# Nanobody design against a bacterial proteic killer suppression protein

This site on the bacterial proteic killer suppression protein posed a problem of mixed chemistry. Its helices and loops placed small nonpolar patches among acidic, basic and amide side chains, so a binder had to cover the former while giving the latter either partners or access to water.

Target sequence: MIKSFRDRRTAAIARGTPSRKLPRDIQRTALKKLRQLEAATNLDDLRIPPGNRLEALRGNREGQHSIRINSQWRICFRFHDGDAHDVEIVDYH

Starting nanobody (VHH): QLQLVESGGGLVQAGGSMRLSCAASRNIELFFMGWHRQAPGKQRELVAKIGRDHTKYADSVKGRFTISRDNTKNTVYLQMNSLKVEDTAVYYCAALMVETAELYWGQGTQVTVSS

Here is the predicted structure of the unmutated complex.
């Protein structure tokens, strides 16, 4: 379950509301990935589909994971006890 | 293309028990399954979710509610024990196709807990 979002634009996408602060062409895919994150009971659930490319993050994002929206954009989050925290759509360029 | 039909709702006294069922029109093995609820004037909230072999509960229902699935019957259950008036809501079954992220909802079943 998603317990918190890092920003309002990510929360809007998760509700199915378009955001002017994000590229139009990623928002449908972002919503799909957020639904998968909401439904996941553990991290291993997120390895499917393999295009998620579930990754443990390092450095400034130590303790976080990401799943890919596309080659540039990711959803970053902390995952604990079946819940996702600080969920954020991030430009990884 | 997935139809979900909830059953088992109704009126129950506080402290009582009730079991909800969600029958799916096809094999549910490749779906994430869950129960949500919506009380009057409130937003829909997650109650419980079940993946392949893991479950998760909202804090408000932990220790009182149990989600389970029977893939051979294409059915998901919610056992609700020690019911409270605040558990009164419409309960919805939800399914998310793992690979496509397509989301399916049932029509809901009313649960009313009287004191």
């Amino acid at each position: 379950m998603i317990k918190s979002f890092r920003d309002r634009r990510t929360a809007a996408i998760a509700r199915g509301t378009p955001s002017r602060k994000l590229p139009r062409d990623i928002q449908r895919t972002a919503l799909k990935k957020l639904r998968q994150l909401e439904a996941a009971t553990n991290l291993d659930d997120l390895r499917i589909p393999p295009g998620n490319r579930l990754e443990a993050l390092r450095g400034n994002r130590e303790g976080q994971h990401s799943i890919r929206i596309n080659s540039q954009w990711r959803i970053c989050f902390r995952f604990h006890d079946g819940d996702a925290h600080d969920v954020e759509i991030v430009d990884y360029h | 293309q997935l139809q979900l039909v909830e059953s088992g709702g109704g009126l129950v006294q506080a402290g009582g028990s009730m079991r909800l069922s969600c029958a799916a029109s096809r094999n549910i093995e490749l779906f994430f399954m869950g129960w949500h609820r919506q009380a009057p004037g409130k937003q829909r909230e997650l109650v419980a979710k079940i993946g392949r072999d893991h479950t998760k509960y909202a804090d408000s229902v932990k220790g009182r509610f149990t989600i389970s699935r029977d893939n051979t019957k294409n059915t998901v259950y919610l056992q609700m024990n020690s019911l409270k008036v605040e558990d009164t809501a419409v309960y919805y079954c939800a399914a998310l196709m793992v690979e496509t992220a397509e989301l399916y909802w049932g029509q809901g079943t009313q649960v009313t807990v009287s004191s």

All structures and binding outcomes here were computed rather than measured. Residues are numbered sequentially along each chain, not by an antibody scheme.

In the starting model, binder F32 in CDR1 lay against target A39 and D45. CDR2 reached the target loops around T41 and D81, while CDR3 ran along the target helix bearing K32, R35 and Q36. Every edit was made in the nanobody, and each mutant was compared with the parent, meaning the best design up to that point.

1. E99L and T100Y changed CDR3, where E99 grazed target Q36, I48 and P49, and T100 grazed target K32. The pair was predicted to impair binding. The mutant could not be placed confidently, perhaps because these peripheral positions offered little burial for two hydrophobic side chains.

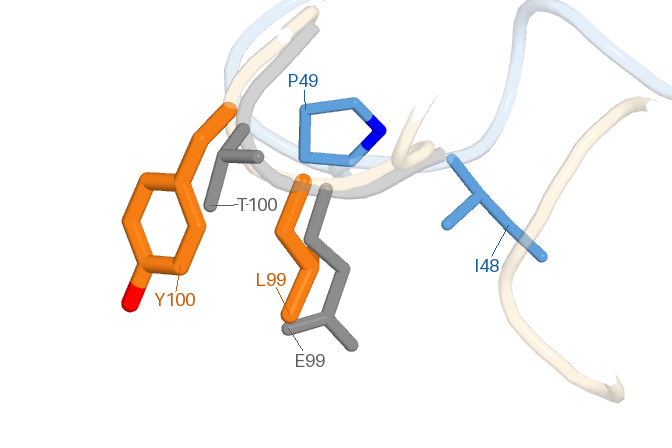
E99L and T100Y near target I48 and P49, with old side chains gray, new ones orange and target residues blue. These views use one predicted model apiece and draw its polar contacts as dashes; the text goes by what most predictions agree on, which may be fewer bonds.

2. D53G removed a CDR2 side chain that brushed target N42, and L96D replaced a CDR3 leucine resting on target R35 and Q36. The calculation disfavored the mutant and gave no reliable pose. Despite the nearby arginine, a carboxylate may have been a poor substitute for nonpolar packing, although neither edit was tested alone.

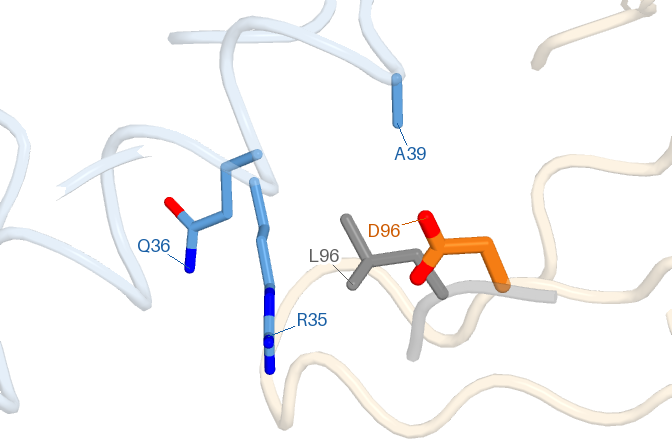
L96D beside target R35, Q36 and A39.

3. F32I exchanged the CDR1 ring lying on target A39 and D45, while E99G removed a glancing contact with target Q36, I48 and P49. The modelled interface deteriorated, and the binding pose became uncertain. Losing the ring was a plausible cause, as was added flexibility in CDR3.

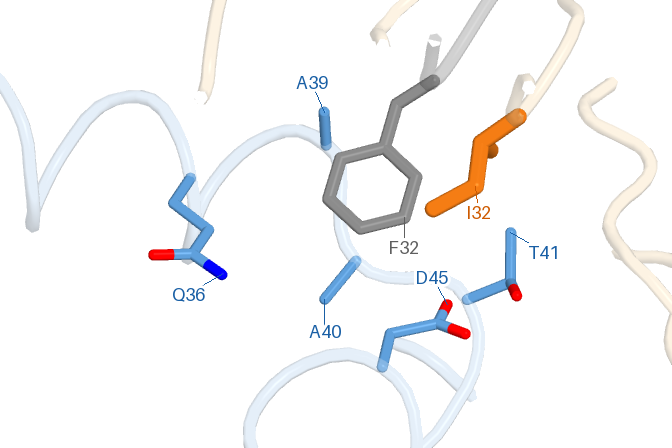
F32I among target Q36, A39, A40, T41 and D45.

4. E99F alone replaced the glutamate skirting target Q36, I48 and P49. Predicted affinity was essentially unchanged, and the parent was kept. The phenylalanine settled against target I48 and P49, so additional nonpolar contact at this edge brought no evident benefit.

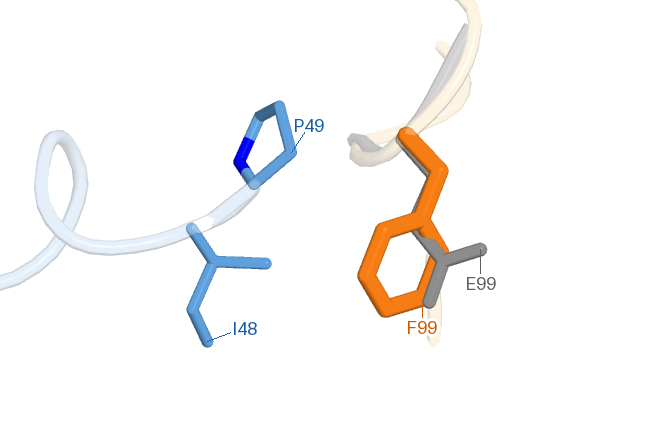
E99F next to target I48 and P49.

5. V98F enlarged a CDR3 residue that touched target I48 and hydrogen-bonded through its backbone to target Q36; T100E altered the light contact with target K32. The modelled interface improved, and this mutant became the parent. F98 kept the hydrogen bond and spread over target Q36, A39, A40 and D45, while the backbone of binder A101 gained a bond to target R35. Since E100 still only grazed target K32, the ring seemed the likelier contributor, but the edits were not separated.

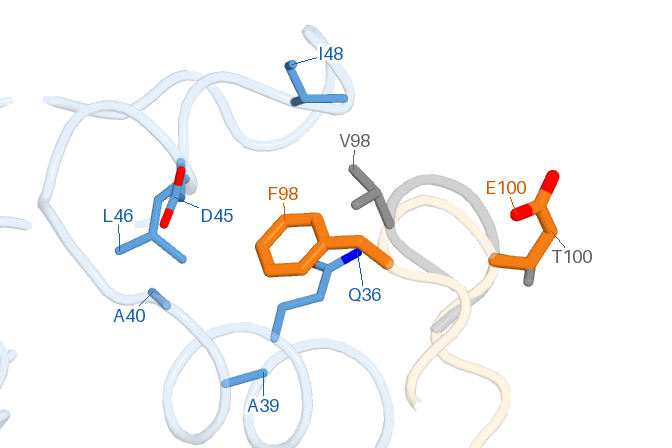
V98F and T100E with target Q36, A39, A40, D45, L46 and I48.

6. K49M and G51D both fell in CDR2. K49 had touched target A39 and hydrogen-bonded to the backbone of target E38, A40 and G82, whereas G51 scarcely met target T41. Predicted affinity was much lower, and no dependable pose emerged. Methionine cannot donate those bonds, and an aspartate near target D45 may have added repulsion.

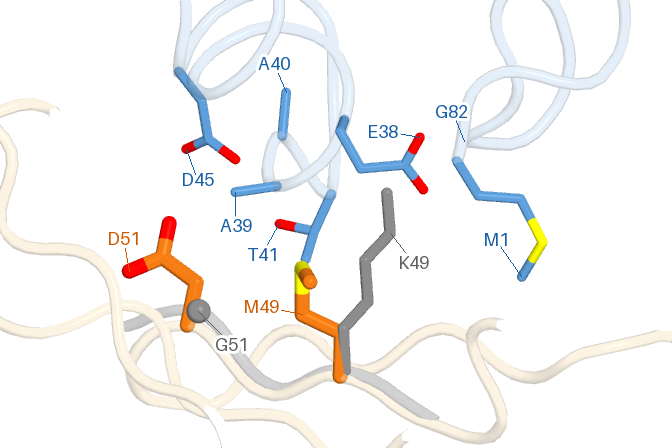
K49M and G51D laid onto the parent's pose, with target M1, E38, A39, A40, T41, D45 and G82.

7. F98Y added a hydroxyl to the ring covering target Q36, A39, A40 and D45, and E100D shortened the side chain near target K32. The combination was computed to be unfavorable. Y98 retained the backbone bond to target Q36 but lost the packing, while D100 stayed marginal. The hydroxyl may have been difficult to accommodate in that patch.

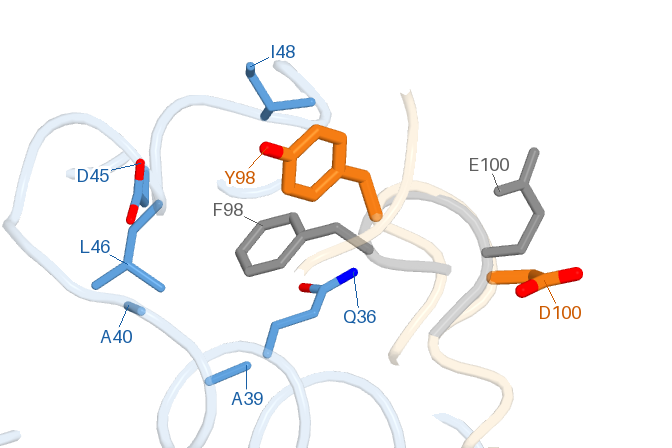
F98Y and E100D with target Q36, A39, A40, D45, L46 and I48.

8. G51Y and H54R altered two CDR2 residues at target T41, which G51 brushed and H54 leaned on. The calculation favored the pair, and both were carried forward. R54 packed against and hydrogen-bonded to target T41 and formed a salt bridge with target D45; Y51 had no stable contact in this model. Binder framework residues Q43 and L46 gained contacts with target R15 and E38, respectively, and binder K49 bonded to the backbone of target A39. Arginine's reach and charge probably helped, though its share was not isolated.

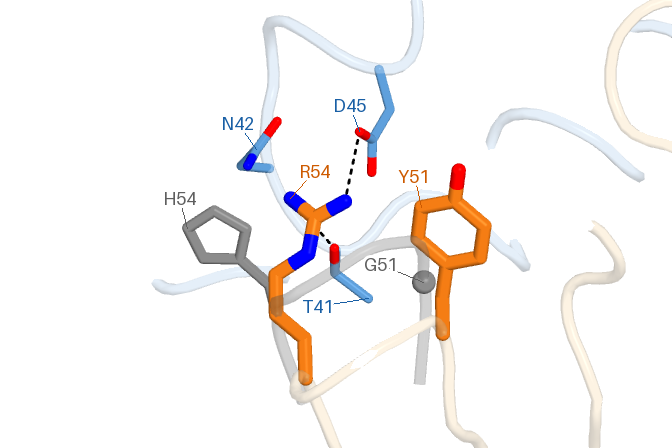
H54R and G51Y near target T41, N42 and D45.

9. R54L replaced the arginine engaging target T41 and D45, and L96R replaced the leucine against target R35. These edits were predicted to impair binding severely, leaving no trustworthy pose. Leucine could not preserve the salt bridge, and the new arginine may have been repelled by target R35.

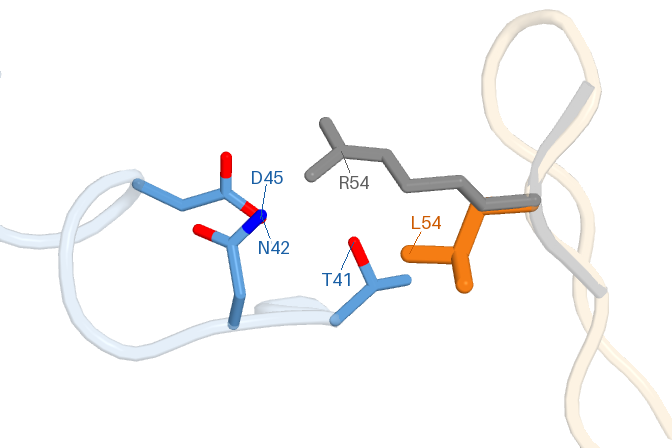
R54L laid onto the parent's pose, with target T41, N42 and D45.

10. F32I, this time alone, replaced the ring over target A39 and D45. It was computed to be strongly unfavorable, and the nanobody had no confident placement. A branched aliphatic side chain apparently could not reproduce the fit of a flat aromatic face.

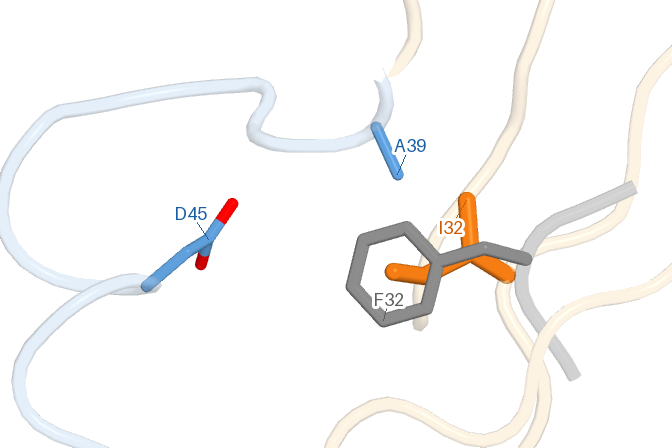
F32I beside target A39 and D45.

11. F98L put a smaller hydrophobic residue where the ring met target Q36, A39 and D45. The modelled interface deteriorated sharply. L98 kept the backbone bond and touched target Q36 and I48, but no longer covered A39 or D45. Among other shifts, binder L96 moved from target R35 to Q36, and binder E99 lost target P49. Together with the valine and tyrosine results, this suggested a preference for a broad ring without a polar tip.

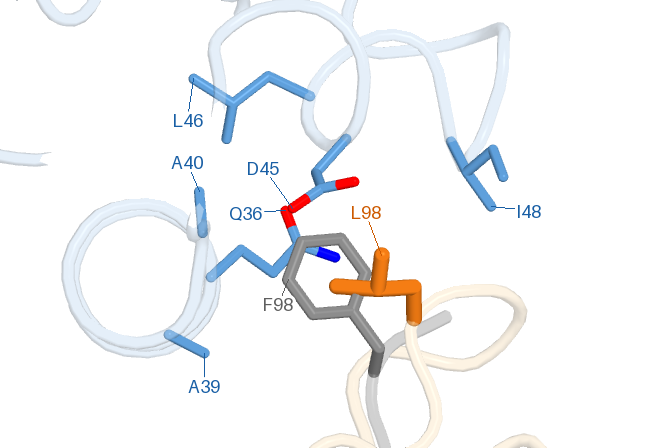
F98L among target Q36, A39, A40, D45, L46 and I48.

12. M97N changed a CDR3 residue with no persistent target contact. Predicted affinity was higher, making this mutant the parent. N97 also lacked a steady contact, but binder K49 gained packing on target T41 and a bond to the target G82 backbone, and binder R54 reached target N42. Bonds to the backbone of target A39 and D81 were lost, along with packing on P49. These exchanges did not clearly explain the gain; an effect on loop shape was possible.

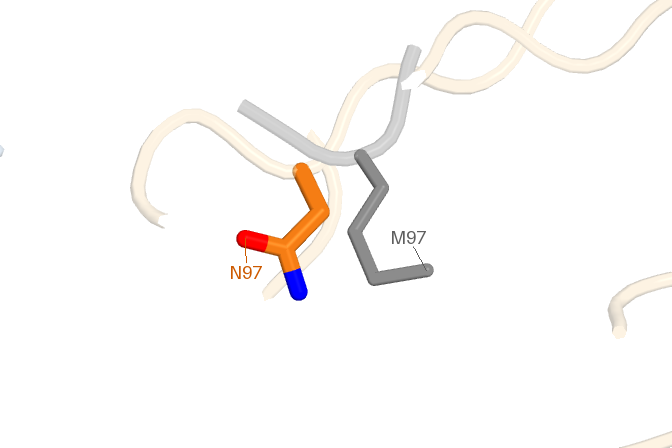
M97N, with no target residue close enough to be drawn.

13. F31L altered a CDR1 residue without a stable target contact, and Y51G removed a ring that by now rested on target D45. The mutant was disfavored by the calculation. L31 remained disengaged, G51 only skimmed target T41, and binder R54 lost its hydrogen bond to target T41 and its salt bridge with D45. The tyrosine may have supported the arginine, although F31L could also have contributed.

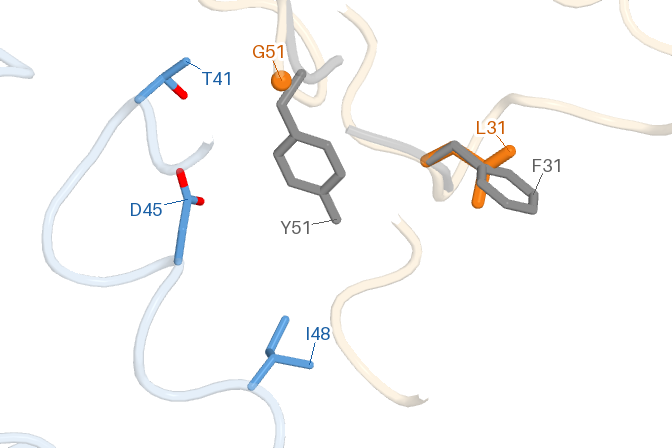
Y51G and F31L with target T41, D45 and I48.

14. F32G removed the side chain covering target A39 and D45. Predicted affinity was lower. Glycine made no lasting contact, and binder K56 traded packing on target D81 for a bond to its backbone. As with isoleucine, the likely cost was the missing aromatic surface.

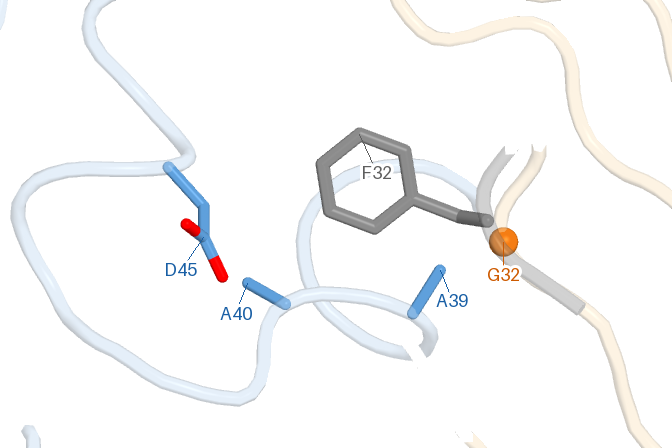
F32G near target A39, A40 and D45.

15. R54K changed the residue that touched target N42, bonded to T41 and paired with D45, while N97D added charge at a position with no steady target contact. The calculation strongly disfavored the pair. K54 hardly reached target T41 and N42 and made no salt bridge, and binder K49 lost its contacts with target T41 and G82. Positive charge alone seemed unable to replace the guanidinium group, but D97 might also have disturbed CDR3.

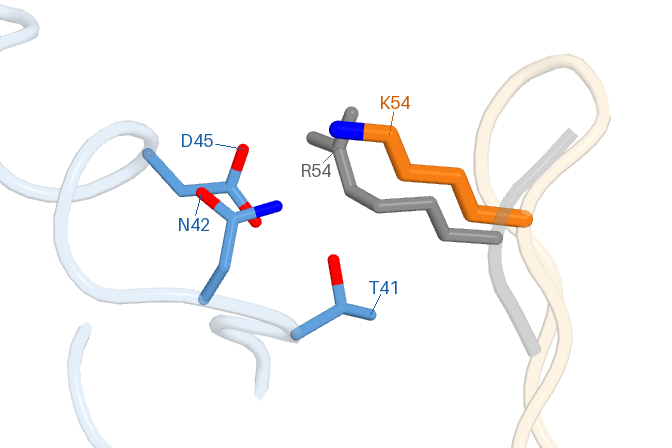
R54K beside target T41, N42 and D45.

16. K49R replaced the lysine that lay against target M1, A39 and T41 and bonded to the backbone of E38, A40 and G82; E99D shortened a side chain grazing target I48 and P49. Predicted affinity was far lower, and the pose was unresolved. The target's clustered carbonyls probably suited a compact ammonium group better than a wide guanidinium, though E99D was not ruled out.

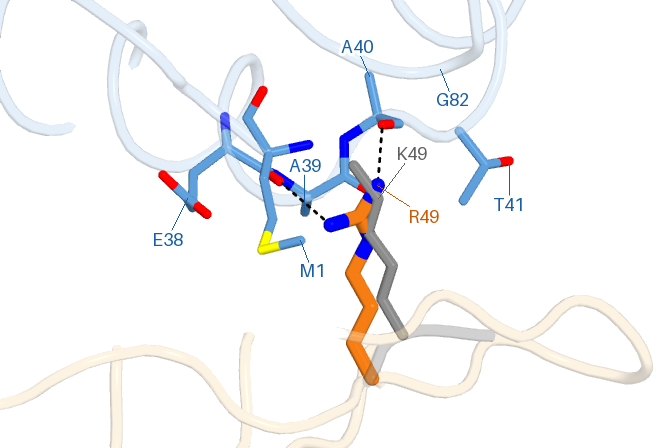
K49R among target M1, E38, A39, A40, T41 and G82.

17. Y51M substituted a flexible chain for the CDR2 ring on target D45. The edit was predicted to impair binding greatly. M51 merely brushed target T41, binder K49 lost its bond to target G82, and the salt bridge of binder K56 moved from target D81 to D83. As with glycine, losing the ring seemed to unsettle neighboring CDR2 contacts.

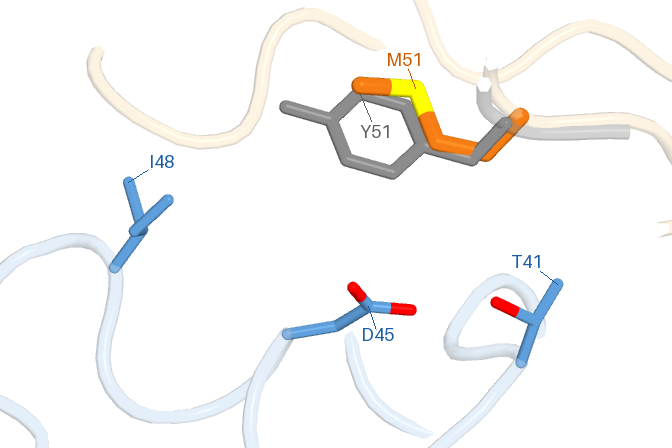
Y51M near target T41, D45 and I48.

The best design was mutant 12, which carried G51Y, H54R, M97N, V98F and T100E. Its interface was modelled with confidence, and its predicted affinity was far higher than that of the start.

Final nanobody: QLQLVESGGGLVQAGGSMRLSCAASRNIELFFMGWHRQAPGKQRELVAKIYRDRTKYADSVKGRFTISRDNTKNTVYLQMNSLKVEDTAVYYCAALNFEEAELYWGQGTQVTVSS

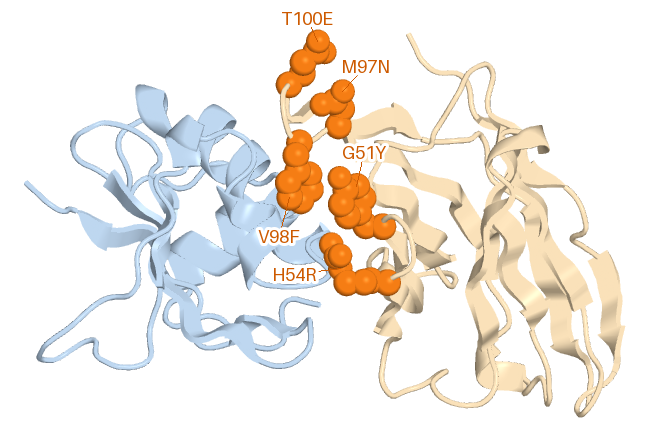
The final complex, with the target pale blue, the binder pale orange and side chains that differ from the start as orange spheres.

Overall, the predictions favored aromatic cover around target A39 and D45, flanked by precisely placed cations. Phenylalanine was preferred at binder positions 32 and 98 and tyrosine at 51, each supported by a single edit. Paired edits pointed, less firmly, to lysine at 49 for the backbone carbonyls of target E38, A40 and G82, arginine at 54 for target T41 and D45, and leucine at 96 against target R35 and Q36. Asparagine was favored over methionine at 97, apparently indirectly. Salt bridges from binder K56 to target D81 and from binder D59 to target K3 appeared in the final model, but neither position was edited.

The predictions argued against smaller or aliphatic replacements for the three rings and gave no reward for added hydrophobic bulk at binder position 99. Within paired edits, they also disfavored a hydroxyl on ring 98, either charge at 96, and neutralizing or interchanging lysine and arginine at 49 and 54.